# A minibinder for a COQ9-domain protein

A glycine, an unusual residue for the middle of a helix, sits among isoleucines, valines and serines at this binding site. The target is a COQ9 C-terminal domain-containing protein from Alphaproteobacteria, and the sequence shown may be just one domain of it.

Target: MEKEEEYLRQFDRVKIDILYKLIDHTPFTGWSNETLKFCLDEAGILDSLEELFSNGIDDLTDLYISIADKKLEYDVKELDLNSKSIRERIKILLNLRLDFFESEKQVIKQIIGSDLITGPRLRSINRIGKSVDLIWRLAGDKSLDYNFYTKRIILSGVYVSTILFWLDVDSRDDVSHFIDRRISNVMQIEKIKKNINSMLKIKKFNFPLNSFFKNKI

Starting binder: GFSLEELEKIRKELKAILATILIIMFPLFKAFMKAKEEEKESDDEEEKEEARAIQGELLRQLLINATTYSLLQEKLDRTEEAMREVRAS

Computed backbone of the complex, before any changes:
Amino acid sequence: MEKEEEYLRQFDRVKIDILYKLIDHTPFTGWSNETLKFCLDEAGILDSLEELFSNGIDDLTDLYISIADKKLEYDVKELDLNSKSIRERIKILLNLRLDFFESEKQVIKQIIGSDLITGPRLRSINRIGKSVDLIWRLAGDKSLDYNFYTKRIILSGVYVSTILFWLDVDSRDDVSHFIDRRISNVMQIEKIKKNINSMLKIKKFNFPLNSFFKNKI
Amino acid sequence: GFSLEELEKIRKELKAILATILIIMFPLFKAFMKAKEEEKESDDEEEKEEARAIQGELLRQLLINATTYSLLQEKLDRTEEAMREVRAS
């Protein structure tokens, strides 16, 4: 019997098998609906496409990120995060996420590449938001106030930029230093707000923001 | 490499762009929080759906700007480090 990873037990076994077939084929035929159909056909279950993956390749991306999120939850059970600062906890969590992605860098590159060409779709934004919420929760943040959404948006920027930087460099030490430098944005939320307010007061803000957003509705 | 004069020009441009991103992000965030409140307060599912659509577009803009800010801050840090190296030589 092959080892079974405990954090995978909540997921459909057939879907996991197809996901890993897809990951294996991605370097050759891409992260695409065409490759998904090939993997289903190879497994003898092409007729199950609509039942298993009604949104096609997007469901595979959601599954992969859901597995990554569950792995992160599983891994932190063995860590003593309580002894560490919030800054250190976020750095550890970002590094654990990159550890999960390390062997599938080509898959992440194709997922991110698609978003860069067409702009991030709402589905991708929601996935990023869920992962960032998880990171804040595991780091011990329990706030549900106004700063809750500010923290999510700022960490989302650090999260996505960390992945993009990681895709461009070979050294995990360089990525670790990048994370250190960029976590400052997360930790200085109030300083950022103060600087913006100062700039708006000095310049006598007269930009018609309500009119701009009203026209888009 | 770049001369100290060239690096100073790059530093000034990066600081201006970063400030512009922050100026843009603040009203985007305020609009997002307003749309969030409108969704919460409404009893009409059609109004709730309209508010959610606005939130989605604002989140997209906020994510793009937050990611860009992070990447440009890295370039600024590298530029300032290069300036210190030139000054020390």

The 89-residue binder meets the target with two helices. Its helix 1 lies against target residues including Y149 and I196, while helix 2 runs from P120, past that glycine, G157, to R181 and R182. All structures here are computer models, and all outcomes are predictions drawn from them rather than measurements.

Each variant adds binder mutations to the baseline, the best design so far, and is compared with it.

## Helix 2, from the P120 loop to the arginines

Problem: Would the L63M variant bind less well than the baseline?

Solution: Yes, it is predicted to bind less well, and is dropped. L63 rests on the target's S156. Methionine keeps that contact and reaches I125 and I128, while binder L59 also meets I125. The added contacts do not explain the decline, though the branched, less flexible leucine may fit better.

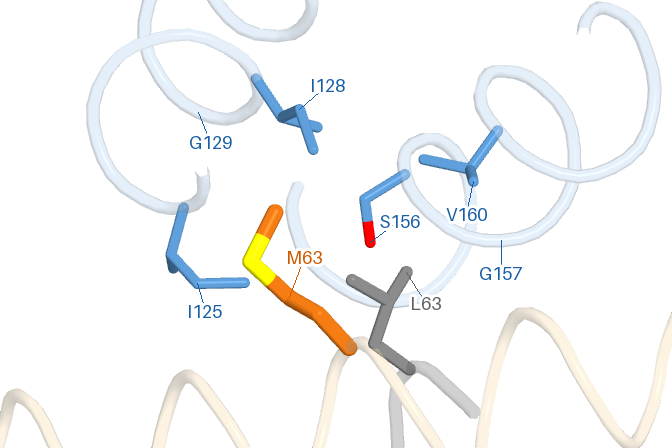
L63M near target I125, I128 and S156, with the old side chain gray, the new one orange and target residues blue. These views use one predicted model apiece and draw its polar contacts as dashes; some don't hold up in repeat predictions, and the text doesn't count them.

Problem: Good or bad for binding: L62N/E74I?

Solution: Very bad, by prediction. In the baseline, L62 lies against target I153, and E74 touches F178 and forms salt bridges with R181 and R182. The variant has no reliable bound model. It makes a hydrophobic contact polar and a charged contact hydrophobic, and either could be responsible.

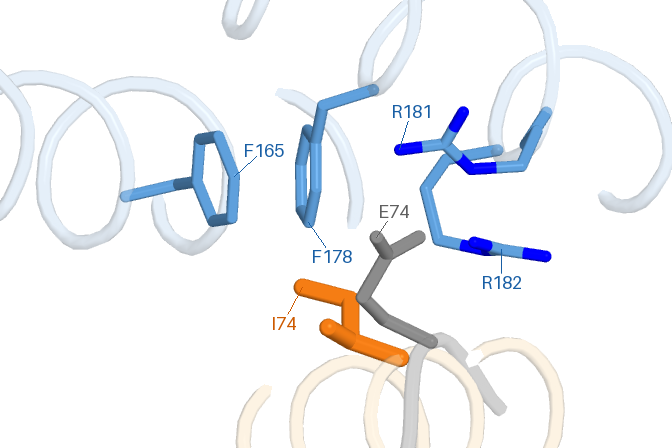
E74I overlaid on the baseline pose, beside target F178, R181 and R182.

Problem: Is L63Y/T67Q worth making?

Solution: Probably not; binding is predicted to fall sharply. L63 normally meets target S156, and T67 sits against V160 and S161. Both replacements are larger and may crowd that helix, but the variant cannot be placed confidently enough to check.

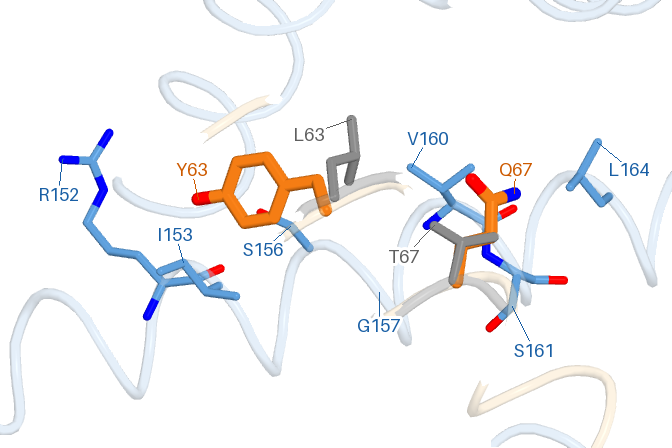
L63Y/T67Q overlaid on the baseline pose, near target S156, V160 and S161.

Problem: Does R60D make the binder less effective?

Solution: Yes, less effective in the prediction. R60 leans on target I125. Aspartate keeps that contact and forms a salt bridge with R121, and binder L59 also reaches I125, but binder R78 loses touch with R181. An exposed salt bridge may gain too little to replace arginine's long, partly hydrophobic side chain.

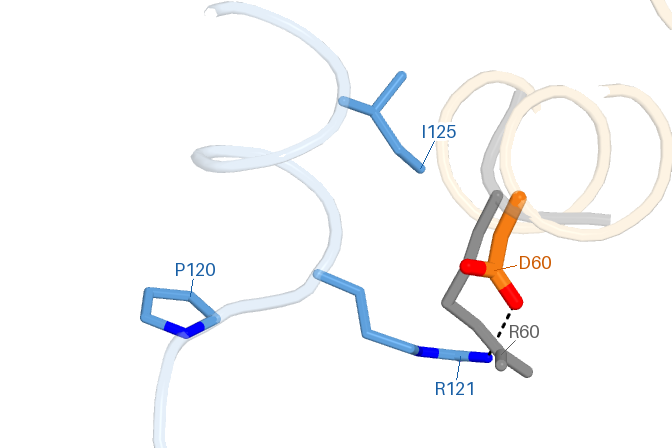
R60D beside target P120, R121 and I125.

Problem: Does E74Y/R78A make this a weaker binder?

Solution: Yes, it is predicted to be weaker. Y74 lies against target F165 and F178 but gives up glutamate's salt bridges to R181 and R182. A78 removes a positive charge close to R181, along with the contact there. Binder D77 pairs with R181, while S70 loses its hydrogen bond to S161. The polar losses may outweigh the relief from repulsion.

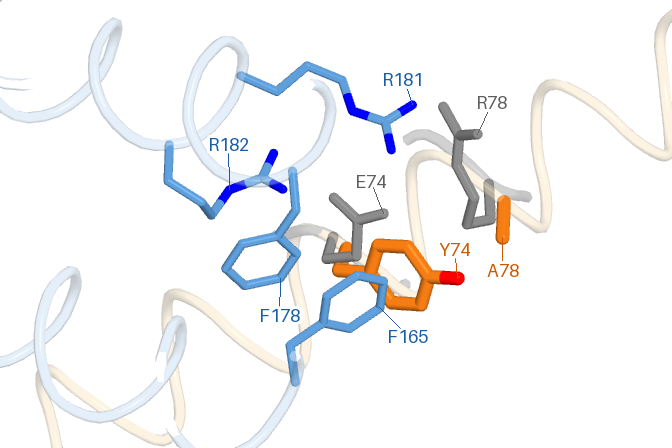
E74Y/R78A near target F165, F178, R181 and R182.

## Helix 1 and helix 2 side by side

Problem: Would the P27I/R78Q variant bind less well than the baseline?

Solution: Yes, weaker binding is expected. P27 only grazes target L209, whereas isoleucine settles against F207. Q78 sheds the like charge near R181 but holds no lasting contact. Elsewhere, binder E57 gains F213 and F29 loses T150. Both variants lacking R78 fare worse, though each carries another mutation that could be the cause.

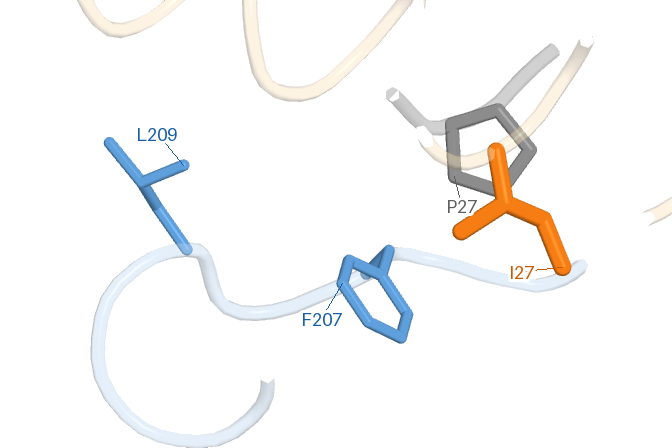
P27I beside target F207 and L209.

Problem: Good or bad for binding: L22I/L71F?

Solution: The prediction is very bad. L22 brushes target I192 and I196, and isoleucine makes firmer contact with I196. F71 keeps leucine's contact with S161 and adds L164 and F178. Binder R60 also reaches P120, and S70 gains a backbone hydrogen bond with R182. These gains leave the large decline unexplained.

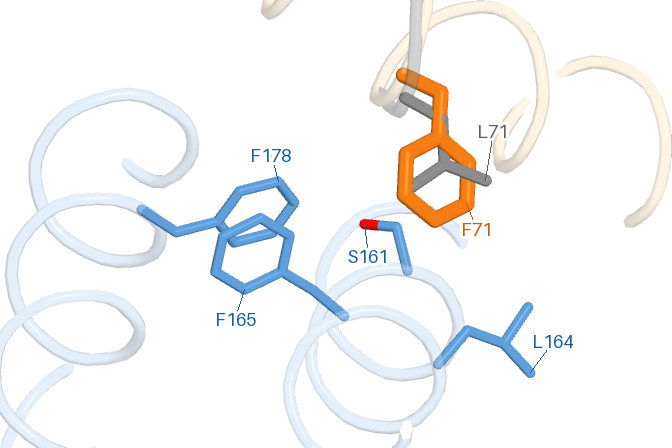
L71F among target S161, L164, F165 and F178.

Problem: Is F32M/E74M worth making?

Solution: Probably not; a steep fall in binding is predicted. The variant removes the ring that F32 sets against target Y149 and the charge that E74 offers R181 and R182. Methionine reproduces neither. No dependable complex emerges, and the two effects cannot be separated.

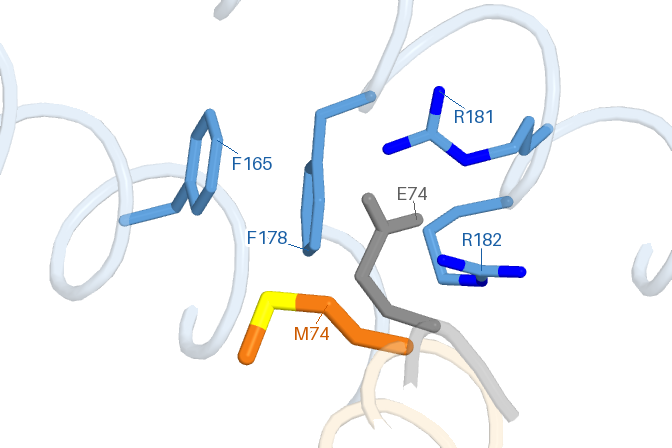
E74M near target F165, F178, R181 and R182.

Problem: Does I54L/T67D make the binder less effective?

Solution: Yes, it is predicted to be far less effective, and its placement on the target is uncertain. I54 has no stable target contact, while T67 sits against V160 and S161. Burying aspartate's charge beside a valine is the likelier problem, although an effect of I54L is not excluded.

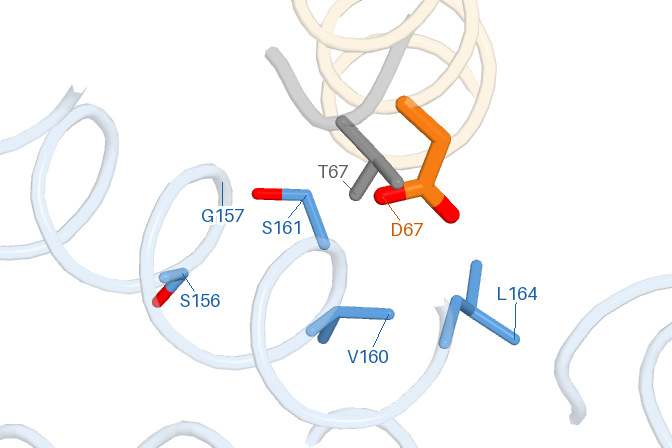
T67D overlaid on the baseline pose, near target G157, V160 and S161.

Problem: Does K12A/M33F make this a weaker binder?

Solution: No, it is predicted to be stronger, and becomes the baseline. Position 12 has no lasting target contact before or after. M33 rests on target Y146 and Y149, whereas F33 only skims them and T150. The binder shifts, with F26 losing L200 and F29 losing Y146 and Y149. Contacts do not account for the gain. Alanine's preference for helices might help, but neither mutation is tested alone.

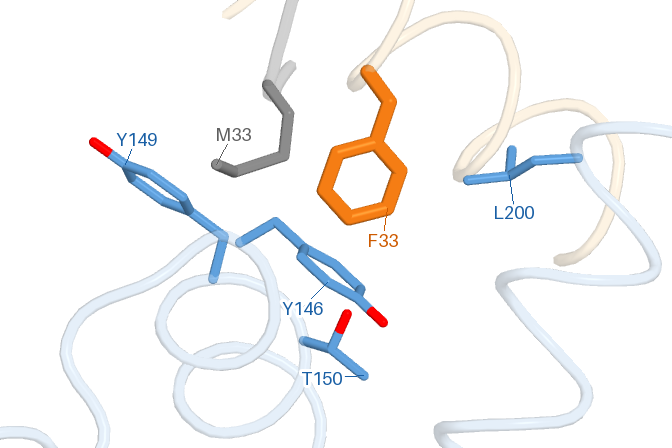
M33F near target Y146, Y149 and T150.

Problem: Would the L59Y variant bind less well than the baseline?

Solution: Yes, far less well according to the model. L59 lies against target I153. Tyrosine keeps that contact, adds I125 and R152, and hydrogen-bonds to S156. The pose shifts, and binder R60 hydrogen-bonds to the backbone of P120. The ring may win these contacts by pushing the helix out of a better position.

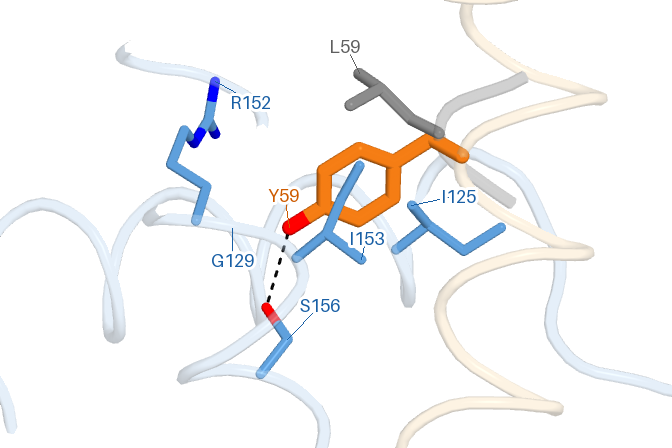
L59Y among target I125, R152, I153 and S156.

Problem: Good or bad for binding: I24T/P27K?

Solution: Good, by prediction, and both mutations join the baseline. Neither position holds a steady target contact before or after, though the pose moves, so contacts offer no explanation. Replacing proline restores a backbone hydrogen-bond donor and may steady helix 1. Yet the earlier P27I/R78Q also removes it and fares worse, so that idea remains tentative.

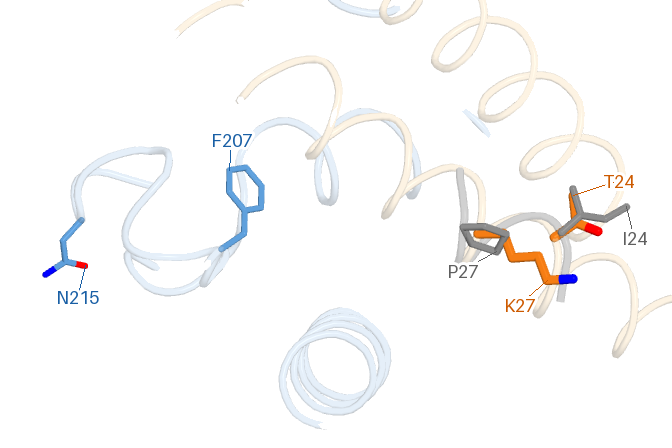
I24T/P27K with target F207 and N215.

Problem: Is L62K/E74A worth making?

Solution: Probably not; predicted binding drops a long way, and no trustworthy pose is found. Lysine puts a charge where L62 meets target I153. Alanine gives up E74's salt bridges to R181 and R182 and its reach toward F178. As with L62N/E74I, either change could do the damage.

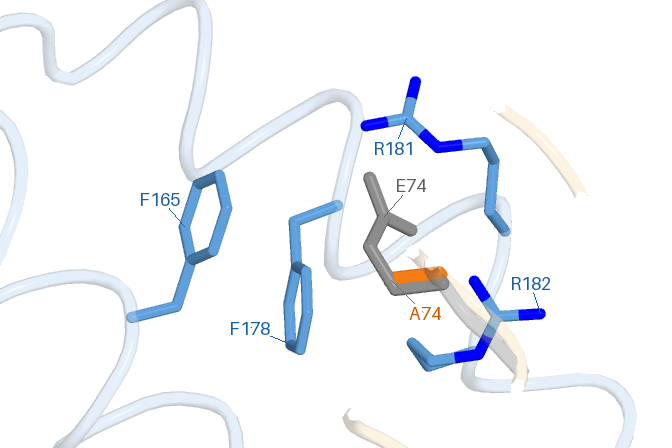
E74A overlaid on the baseline pose, near target F178, R181 and R182.

Problem: Does L63F/D77N make the binder less effective?

Solution: Yes, it is expected to bind less effectively. L63 now touches target P120 and S156, and phenylalanine trades P120 for I125 and I128. N77 touches R181 but lacks aspartate's salt bridge to R182. Helix 1 gains contacts with I192, I196 and F205, while binder T67 and S70 lose S161 and Q73 loses R182. Extra bulk or lost charge may unseat helix 2.

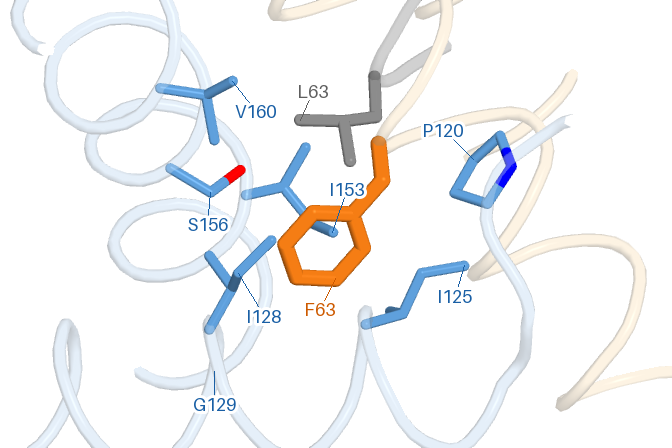
L63F near target P120, I125, I128 and S156.

## The I196 flank and the central face

Problem: Does F26T make this a weaker binder?

Solution: No, predicted binding is about the same, so the baseline keeps F26. Its ring barely reaches target I196 at this stage, while threonine, in a shifted pose, meets I196 and L200. An aromatic side chain seems unnecessary here in this baseline.

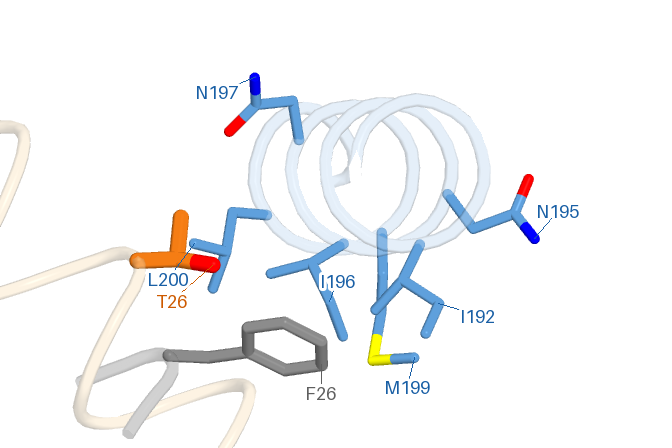
F26T near target I192, I196 and L200.

Problem: Would the E74Q variant bind less well than the baseline?

Solution: No, about as well in the prediction, and E74 stays. Glutamine loses the salt bridges but hydrogen-bonds to target R182 and touches F165 as well as F178. Binder D77 picks up R181, R78 no longer sits close to that like charge, and S70 trades its bond to S161 for contact with R182. This lone mutation suggests that the charge at 74 is dispensable if a polar partner for the arginines remains.

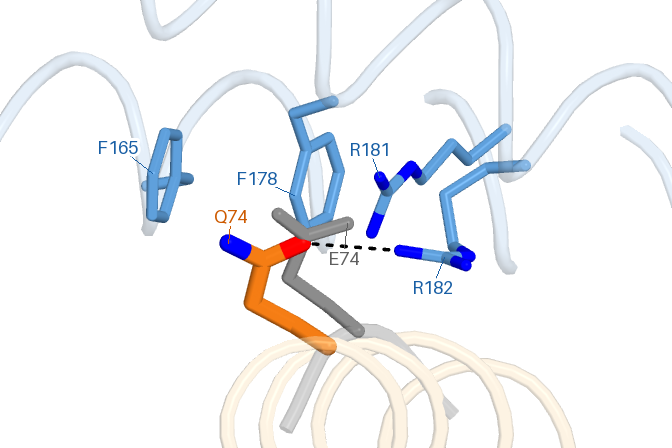
E74Q beside target F165, F178, R181 and R182.

Problem: Good or bad for binding: S70F?

Solution: Good; binding is predicted to improve, and this becomes the baseline. Serine hydrogen-bonds to target S161. Phenylalanine instead nestles among I154, G157, V158, R182, N185, V186 and I189. Glycine's lack of a side chain probably leaves a hollow that the ring fills, burying hydrophobic surface. As the pose adjusts, binder L22 and Y69 gain I189 and F26 gains K193, while Q73 loses R182.

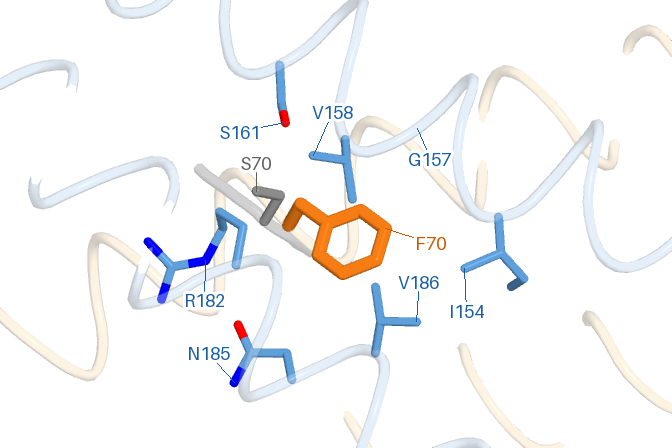
S70F among target I154, G157, V158, R182, N185 and V186.

Problem: Is L62Y worth making?

Solution: Probably not; binding is predicted to fall, so L62 stays. Tyrosine touches target I153 just as leucine does. The pose shifts, bringing binder F29 to Y146, F32 to I153 and L71 to L164, gains that do not explain the result. The position may suit a compact hydrophobic side chain better than a polar-tipped ring.

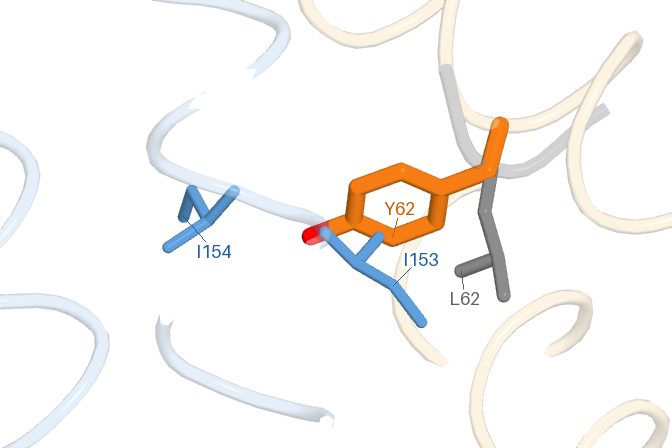
L62Y beside target I153 and I154.

## The whole interface

The best design carries K12A/I24T/P27K/M33F/S70F. It is predicted to bind far better than the starting binder, with a confidently modelled interface.

Final binder: GFSLEELEKIRAELKAILATILITMFKLFKAFFKAKEEEKESDDEEEKEEARAIQGELLRQLLINATTYFLLQEKLDRTEEAMREVRAS

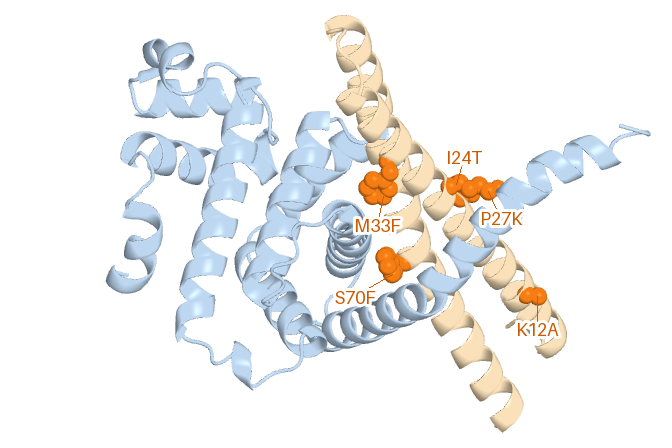
The final complex, with the target pale blue, the binder pale orange and side chains that differ from the start as orange spheres.

The predictions favor a large hydrophobic ring at binder position 70, against the target's G157, V158, V186 and I189. S70F is the only gain traced to a single mutation. Nearby, they favor keeping leucines at 59, 62 and 63 against I153, I125 and S156, where larger or longer replacements fare worse even when they add contacts. T67 and L71 are best kept against V160 and S161, though their replacements are tested only alongside other mutations.

Toward the ends of this contact strip, the models prefer arginine to aspartate at 60, and polar partners for target R181 and R182. Glutamate or glutamine serves at 74, supported by D77.

On helix 1, the favored design sets F29, F32, F33 and K36 against the target's Y149, T150 and I153 patch, with L22, F26 and K27 along I189, I196 and L200. The gains on this helix come from paired mutations, so no single residue earns the credit.

The predictions argue against extra bulk around position 70's neighbors on helix 2 and, more tentatively, against polar or charged replacements at 62 and 67 and the loss of polarity at 74. They also give no reason to choose a mutation merely because it touches more of the target.